# Editing a nanobody against a bacterial ribosome-associated protein

The target is a bacterial ribosome-associated protein: MSEAEERPNEGETIQLDKFLKLADLAESGGAAKHLVRSGAIRVNGEVETRRGRKLKHGDVVNVNGEDFVIETTPDTGEADEEAPES

The starting nanobody, numbered sequentially along its chain: QVQLQESGGGLVQSGGSLRLSCAASRNLGSNYAMGWYRQAPGNQRELVASINNDGFIVYVDSVKGRFTISRDIAENTVYLQMNSLNPEDTAVYYCKGSDLSGDYMENYWGKGTQVTVSS

Folding the sequences together gives this model.
Amino acid sequence: MSEAEERPNEGETIQLDKFLKLADLAESGGAAKHLVRSGAIRVNGEVETRRGRKLKHGDVVNVNGEDFVIETTPDTGEADEEAPES
Amino acid sequence: QVQLQESGGGLVQSGGSLRLSCAASRNLGSNYAMGWYRQAPGNQRELVASINNDGFIVYVDSVKGRFTISRDIAENTVYLQMNSLNPEDTAVYYCKGSDLSGDYMENYWGKGTQVTVSS
């Protein structure tokens, strides 16, 4: 059974280990695993030791005391559709 | 191999704005990241913002709310809109592209563009 698929957008969450590579905080899966397991990572203020932790828009990841903010936007994501009409 | 070309740097007064652009010489594929890093004299290069193929964005907290990363997928280009600039934002800004499809990241860097914010 084959179909031309309308692929669902699976980008609503990103796993912590993939985030660490996106932010250039780990060069490989092994480095990411080590960093996460060391307890050096906090997600929204709480220590996270699972490298598969799913992150979503608005999450804050702290690595070695530095905060990084996760956002999601559509691929054509523009600033809010212009300033509010005020 | 991929070549990255930055533009938009320059000298601006504190409180001002600049928009950086980075064009990649070809499509980076379906699993990639593009982003901006900066390095001030005496400091290590640091992440400013990065965006991946699915539209996930990361910002370092110090620029959140002032800087916005965006992209034009058809043009293989990312932008960094920098508002409310202050002298601490003075640095060479580098575009980075990463191919994330393999077991290892394959990274490409631009030559950098100078941003200088005067008080």

Nothing was measured in a lab: every structure and outcome here is a computer prediction.

## Ile57 to Lys

The Ile57 to Lys variant was predicted to perform on par with the baseline, the starting design. In the binder's CDR2 loop, lysine kept isoleucine's backbone hydrogen bond to the target's Glu71 and added a salt bridge. But the pose shifted and contacts with the target's Thr73 disappeared, perhaps cancelling the gain. The edit was dropped.

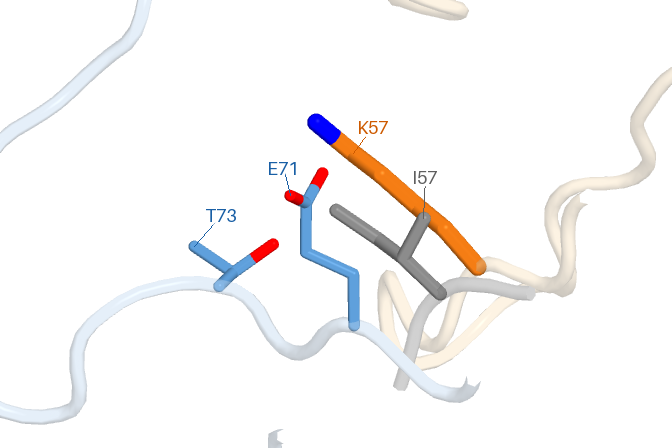
Ile57 to Lys near the target's Glu71 and Thr73, with the old side chain gray, the new one orange and target residues blue. Only one of the repeated predictions is pictured each time, with dashes for its possible hydrogen bonds; only those that persist from model to model count as bonds in the text.

## Phe56 to Gly, Tyr59 to Gln

Bearing Phe56 to Gly and Tyr59 to Gln, the binder was expected to bind far less strongly. Phe56 had rested against the target's Glu12, Thr13, Ile14 and Thr72, and Tyr59 against its Glu71. Removing both rings probably cost packing, though no reliable pose emerged to confirm this.

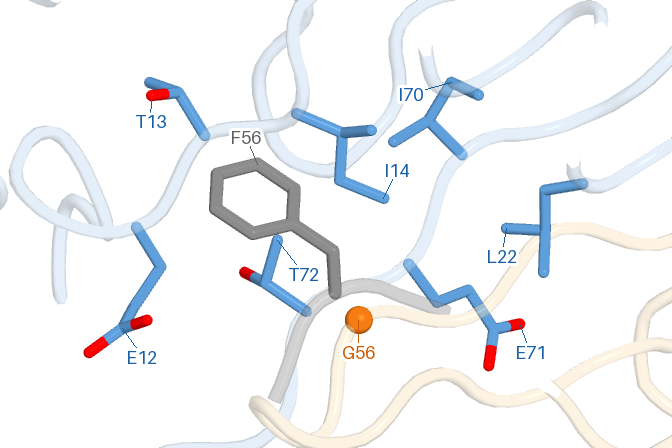
Phe56 to Gly, with the target's Glu12, Thr13, Ile14 and Thr72.

## Gly55 to Tyr, Val58 to Thr, Lys96 to Tyr

With Gly55 to Tyr, Val58 to Thr and Lys96 to Tyr, modelled binding weakened. Position 55 lost its backbone hydrogen bond to the target's Thr73, and position 96, in CDR3, its salt bridge to the target's Asp24. Threonine also put a polar hydroxyl into the greasy patch that Val58 had covered: the target's Phe19, Leu22, Ala23 and Phe68.

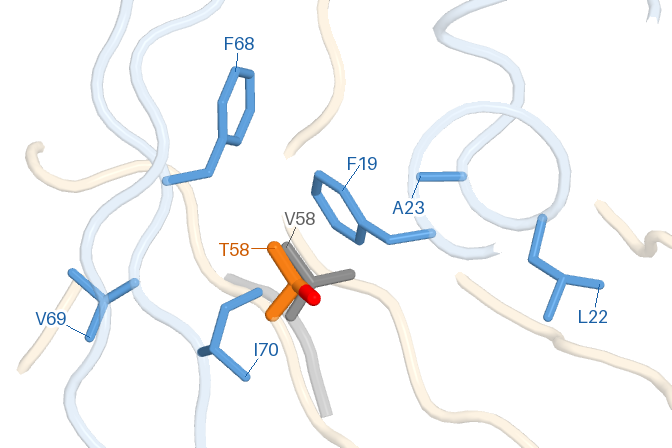
Val58 to Thr, with the target's Phe19, Leu22, Ala23 and Phe68.

## Tyr59 to Ser

Tyr59 to Ser performed about like the baseline in the prediction and was not kept. Serine gave up the ring's contact with the target's Glu71 but preserved the backbone hydrogen bond to its Val69, suggesting that the ring was dispensable.

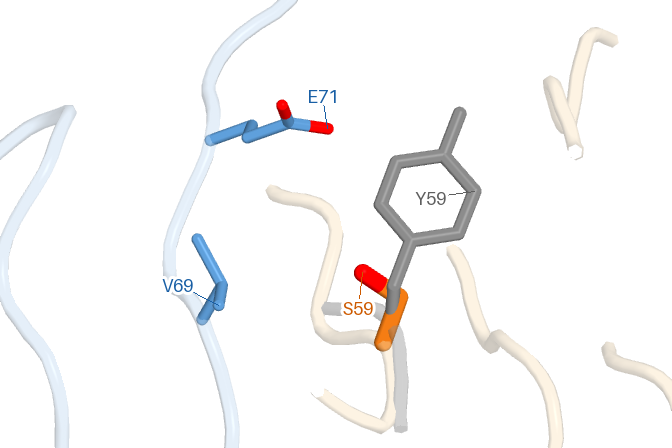
Tyr59 to Ser, with the target's Val69 and Glu71.

## Ser50 to Trp, Phe56 to Ser, Val58 to Ile

Carrying Ser50 to Trp, Phe56 to Ser and Val58 to Ile, the binder had much lower predicted affinity. Tryptophan lost Ser50's hydrogen bond to the target's Leu22 backbone, Ser56 retained only the target's Thr72, and Ile58 no longer reached its Leu22 or Ala23. In the shifted pose, the binder's Arg45 replaced Lys96 opposite the target's Asp24. No single cause could be separated out.

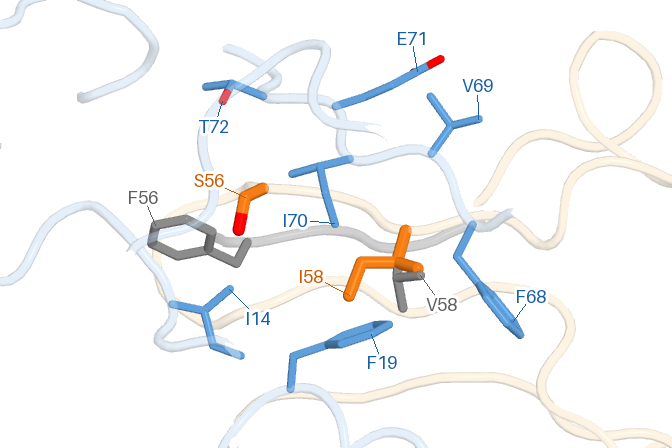
Val58 to Ile and Phe56 to Ser, with the target's Ile14, Phe19, Phe68 and Thr72.

## Asn53 to Asp, Val58 to Ser, Met105 to Phe

After Asn53 to Asp, Val58 to Ser and Met105 to Phe, predicted binding weakened sharply, leaving no trustworthy pose. Asn53 had made no lasting contact, while Met105 had leaned on the target's Lys21. A small polar serine facing the hydrophobic patch was a plausible, unproven culprit.

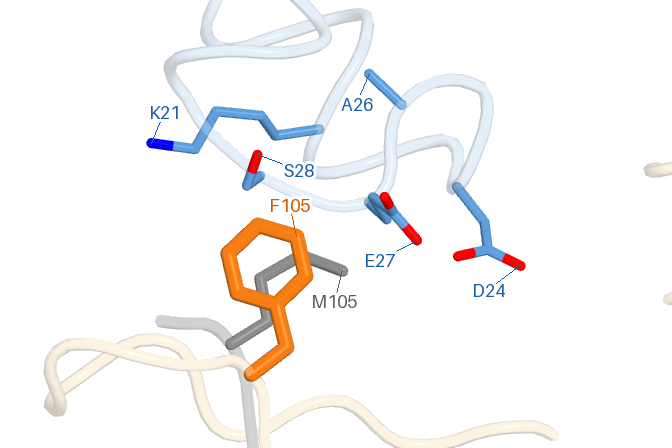
Met105 to Phe, with the target's Lys21, Asp24 and Ser28.

## Phe56 to Arg, Ile57 to Pro, Asp99 to Glu

The variant with Phe56 to Arg, Ile57 to Pro and Asp99 to Glu fared far worse computationally and could not be placed with confidence. Asp99 had had no regular partner. Proline lacks a backbone NH, so it may have disrupted position 57's pairing with the target's Glu71.

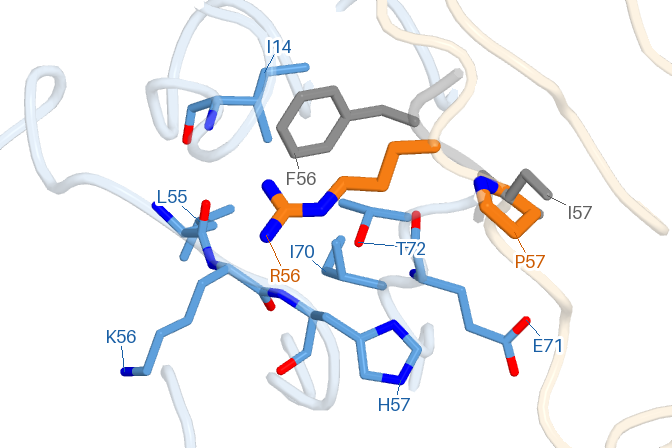
Phe56 to Arg and Ile57 to Pro, laid onto the baseline's pose, with the target's Ile14, Ile70, Glu71 and Thr72.

## Ala33 to Lys, Ser50 to Ile

Bearing Ala33 to Lys and Ser50 to Ile, the binder was predicted to bind more strongly. Ala33, in CDR1, had only grazed the target's Leu22. Lysine hydrogen-bonded to the backbone of the target's Lys21 and Leu22 and formed a salt bridge with its Asp24, which also gained a hydrogen bond from the binder's Tyr37.

Ile50 gave up serine's hydrogen bond but kept a nonpolar side chain against the target's Leu22. The two edits may have divided the polar and hydrophobic work, and together they became the baseline.

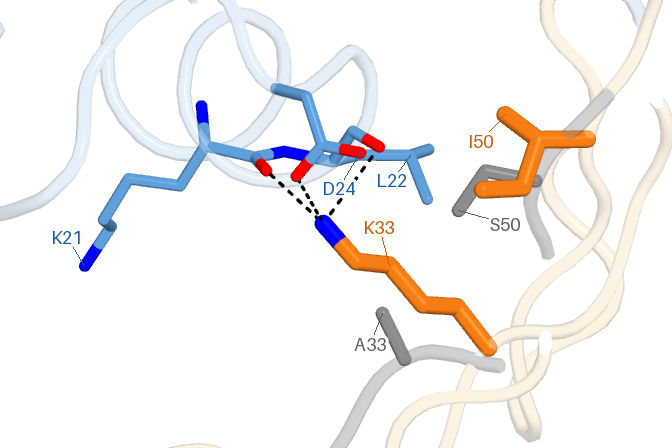
Ala33 to Lys and Ser50 to Ile, with the target's Lys21, Leu22 and Asp24.

## Gly29 to Arg, Asp54 to Leu, Gly55 to Ile

With Gly29 to Arg, Asp54 to Leu and Gly55 to Ile, the modelled interaction weakened. Position 29 stayed out of contact, and Leu54 lost a salt bridge to the target's Lys18. Ile55 reached the target's Glu12, but the pose moved and the binder's Ile57 stopped packing against the target's Glu71.

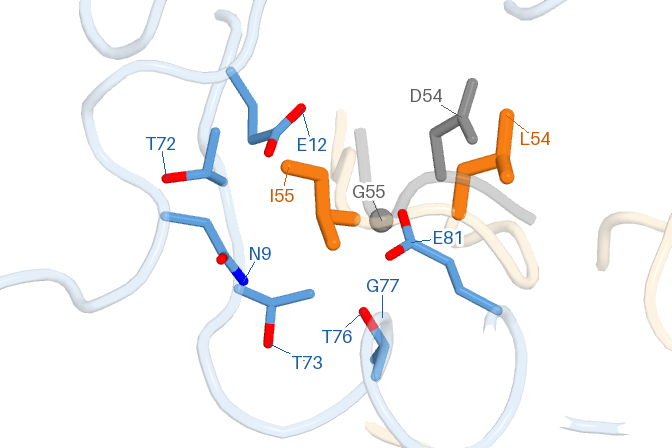
Gly55 to Ile and Asp54 to Leu, with the target's Glu12, Thr73 and Thr76.

## Asn52 to Asp, Tyr59 to Arg

The Asn52 to Asp and Tyr59 to Arg variant was predicted to trail the baseline. Arginine formed a salt bridge with the target's Glu71, but the binder's Lys64 lost touch with the target's Val69. Aspartate pressed a charge against the target's nonpolar Leu22, which may have been costly.

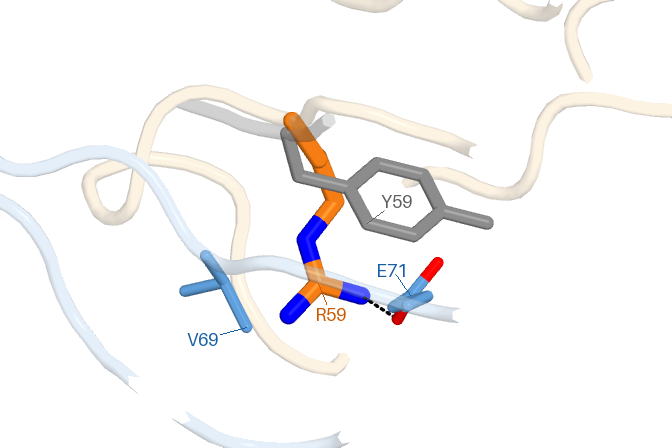
Tyr59 to Arg, with the target's Val69 and Glu71.

## Leu28 to Phe, Asp54 to Tyr, Met105 to Ser

With Leu28 to Phe, Asp54 to Tyr and Met105 to Ser, the binder was expected to hold the target more tightly, and it became the baseline. The contacts did not explain why. Positions 28 and 105 had no stable partners before or after, and Tyr54 traded the salt bridge with the target's Lys18 for a brush with its Arg7 and Asp75.

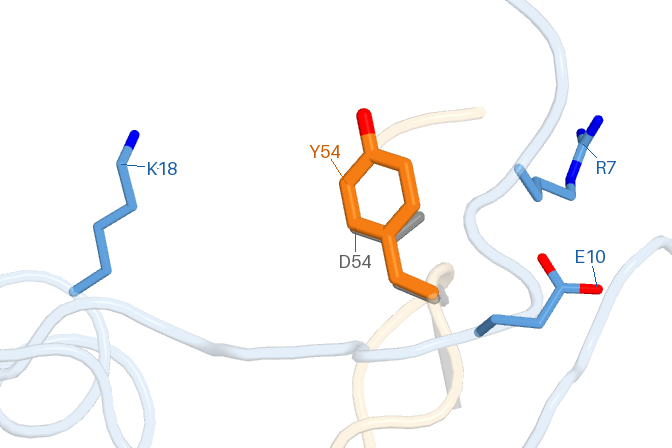
Asp54 to Tyr, with the target's Arg7, Glu10 and Lys18.

## Asn52 to Met, Tyr59 to Phe

Under Asn52 to Met and Tyr59 to Phe, predicted binding fell steeply. Both residues kept their partners, but the pose shifted and the binder's Lys33 lost its hydrogen bond to the target's Lys21. Since position 59 had tolerated serine, crowding of the target's Leu22 by the longer methionine was the likelier explanation.

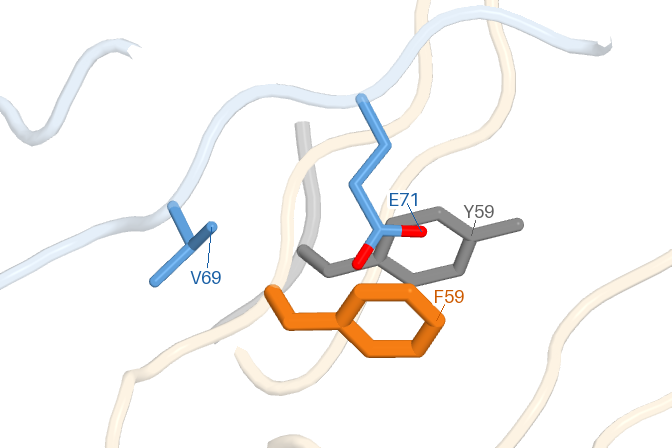
Tyr59 to Phe, with the target's Val69 and Glu71.

## Gly55 to Arg, Phe56 to Arg

The Gly55 to Arg and Phe56 to Arg variant matched the baseline in the prediction and was set aside. Arg55 lost the backbone pairing with the target's Thr73 but still hydrogen-bonded to it, and formed a salt bridge with its Asp80. Arg56 covered much of phenylalanine's footprint and bonded to the backbone of the target's Gly11 and Thr13. Its long side chain apparently could stand in for the ring here.

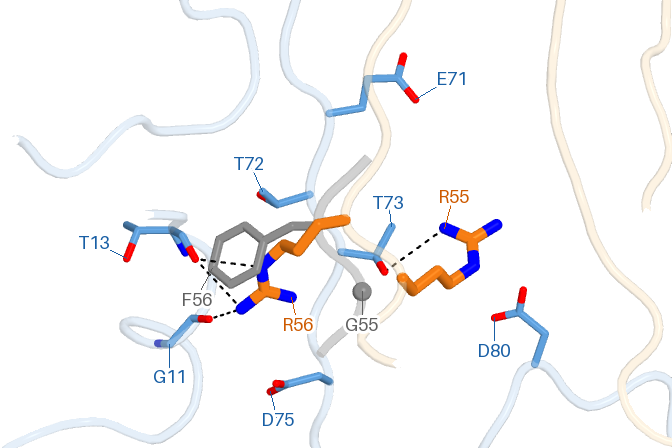
Phe56 to Arg and Gly55 to Arg, with the target's Gly11, Thr13, Thr73 and Asp80.

## Ile50 to Leu, Tyr54 to Lys

Bearing Ile50 to Leu and Tyr54 to Lys, the binder had essentially unchanged predicted affinity. Leucine added contact with the target's Ala23, and Lys54 a backbone hydrogen bond to its Gly77, while the binder's Val60 came away from the target's Glu66 and Phe68. Neither edit was kept.

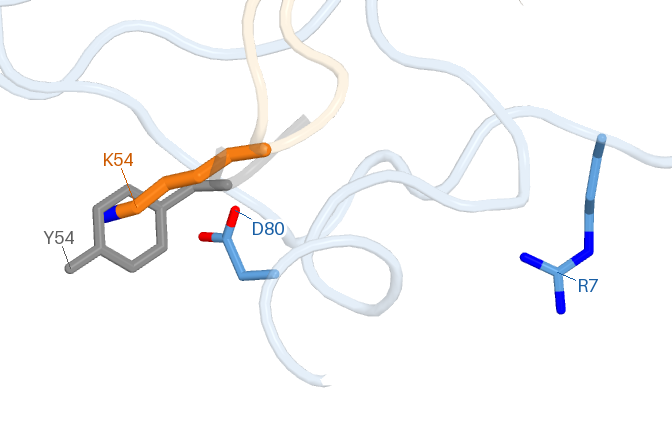
Tyr54 to Lys, with the target's Arg7 and Asp80.

## Gly55 to Ala

With Gly55 to Ala, modelled binding strengthened, giving a new baseline. Alanine preserved the backbone hydrogen bond to the target's Thr73 and added packing against its Asn9 and Glu12. The binder's Ile50, Ile51 and Phe56 also picked up the target's Ala23, Thr73 and Ile70, respectively. One methyl group probably filled a small gap, and may have steadied the loop, since alanine is less flexible than glycine.

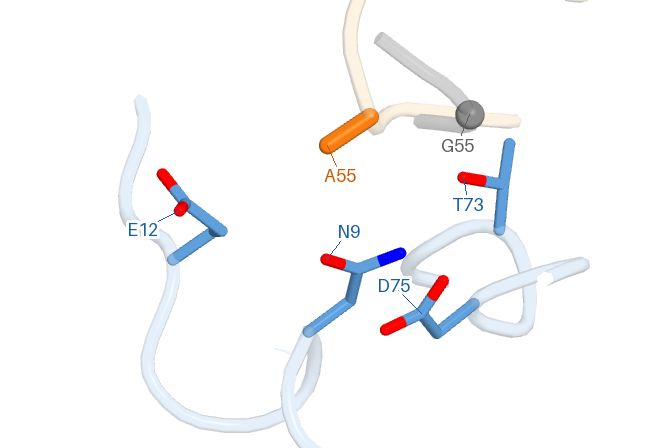
Gly55 to Ala, with the target's Asn9, Glu12 and Thr73.

## Ile50 to Leu

Alone, Ile50 to Leu was predicted to perform on par with the baseline, so isoleucine stayed. Both side chains touched the target's Leu22 and Ala23, suggesting that medium size and hydrophobicity mattered more than branching.

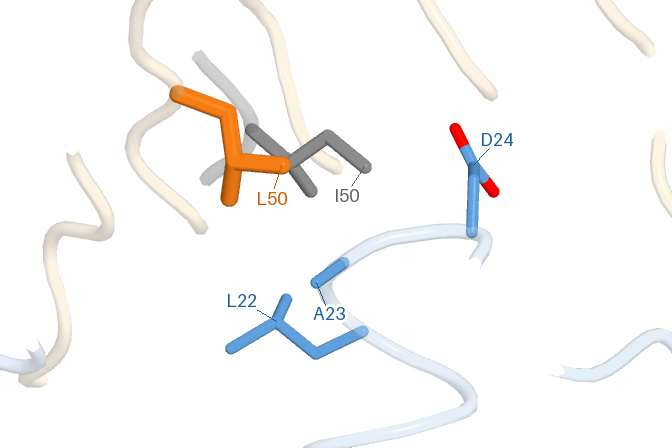
Ile50 to Leu, with the target's Leu22, Ala23 and Asp24.

## Ile51 to Leu, Tyr54 to Phe, Lys96 to Phe

Carrying Ile51 to Leu, Tyr54 to Phe and Lys96 to Phe, the binder was expected to bind much more weakly. Leu51 left the target's Thr73, and Phe54 found no lasting partner. The target's Asp24 lost its bonds to the binder's Lys96, Lys33 and Tyr37, so removing one lysine may have unravelled the whole polar network.

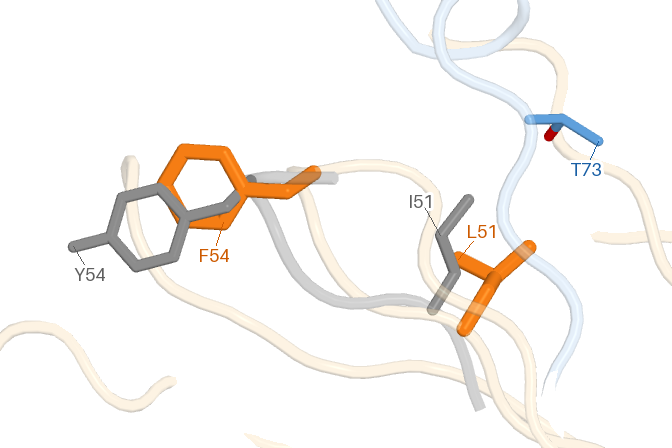
Tyr54 to Phe and Ile51 to Leu, with the target's Thr73.

## Ala55 to His, Ile57 to Asn

After Ala55 to His and Ile57 to Asn, computed binding weakened greatly. Both backbone hydrogen bonds survived, but the pose shifted, and these positions stopped packing against the target's Asn9, Glu12, Glu71 and Thr73. Backbone pairing alone was apparently not enough.

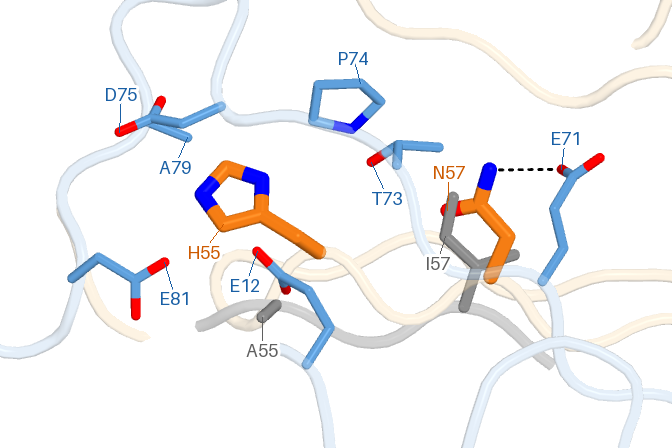
Ala55 to His and Ile57 to Asn, with the target's Glu12, Glu71 and Thr73.

## What this target wants

The best design combined Leu28 to Phe, Ala33 to Lys, Ser50 to Ile, Asp54 to Tyr, Gly55 to Ala and Met105 to Ser. It was predicted to bind far better than the start, with a confidently modelled interface.

Its sequence: QVQLQESGGGLVQSGGSLRLSCAASRNFGSNYKMGWYRQAPGNQRELVAIINNYAFIVYVDSVKGRFTISRDIAENTVYLQMNSLNPEDTAVYYCKGSDLSGDYSENYWGKGTQVTVSS

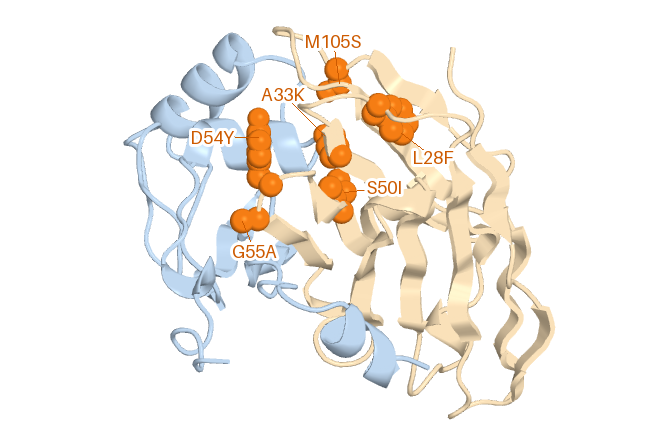
The final complex, with the target pale blue, the binder pale orange and side chains that differ from the start as orange spheres.

The predictions favor a binder whose backbone at positions 55, 57, 59 and 61 pairs with the target's Thr73, Glu71, Val69 and Asp67. Alanine did best at 55, the only edit to help in isolation. Position 56 seems to need a large side chain such as phenylalanine, and 57 one with a nonpolar stretch, such as isoleucine or lysine.

They also favor covering the target's Phe19, Leu22, Ala23 and Phe68 with the binder's Leu47, Val58 and an isoleucine or leucine at 50. Next to that patch, the binder's Lys33, Tyr37 and Lys96 form a polar network around the target's Asp24.

The predictions argue against tiny residues at 56, proline or asparagine at 57, aromatics at 55 or 96, and replacing Asn52 or Val58, although all of these were tried only alongside other edits. Extra salt bridges to the target's Glu71 brought no predicted gain.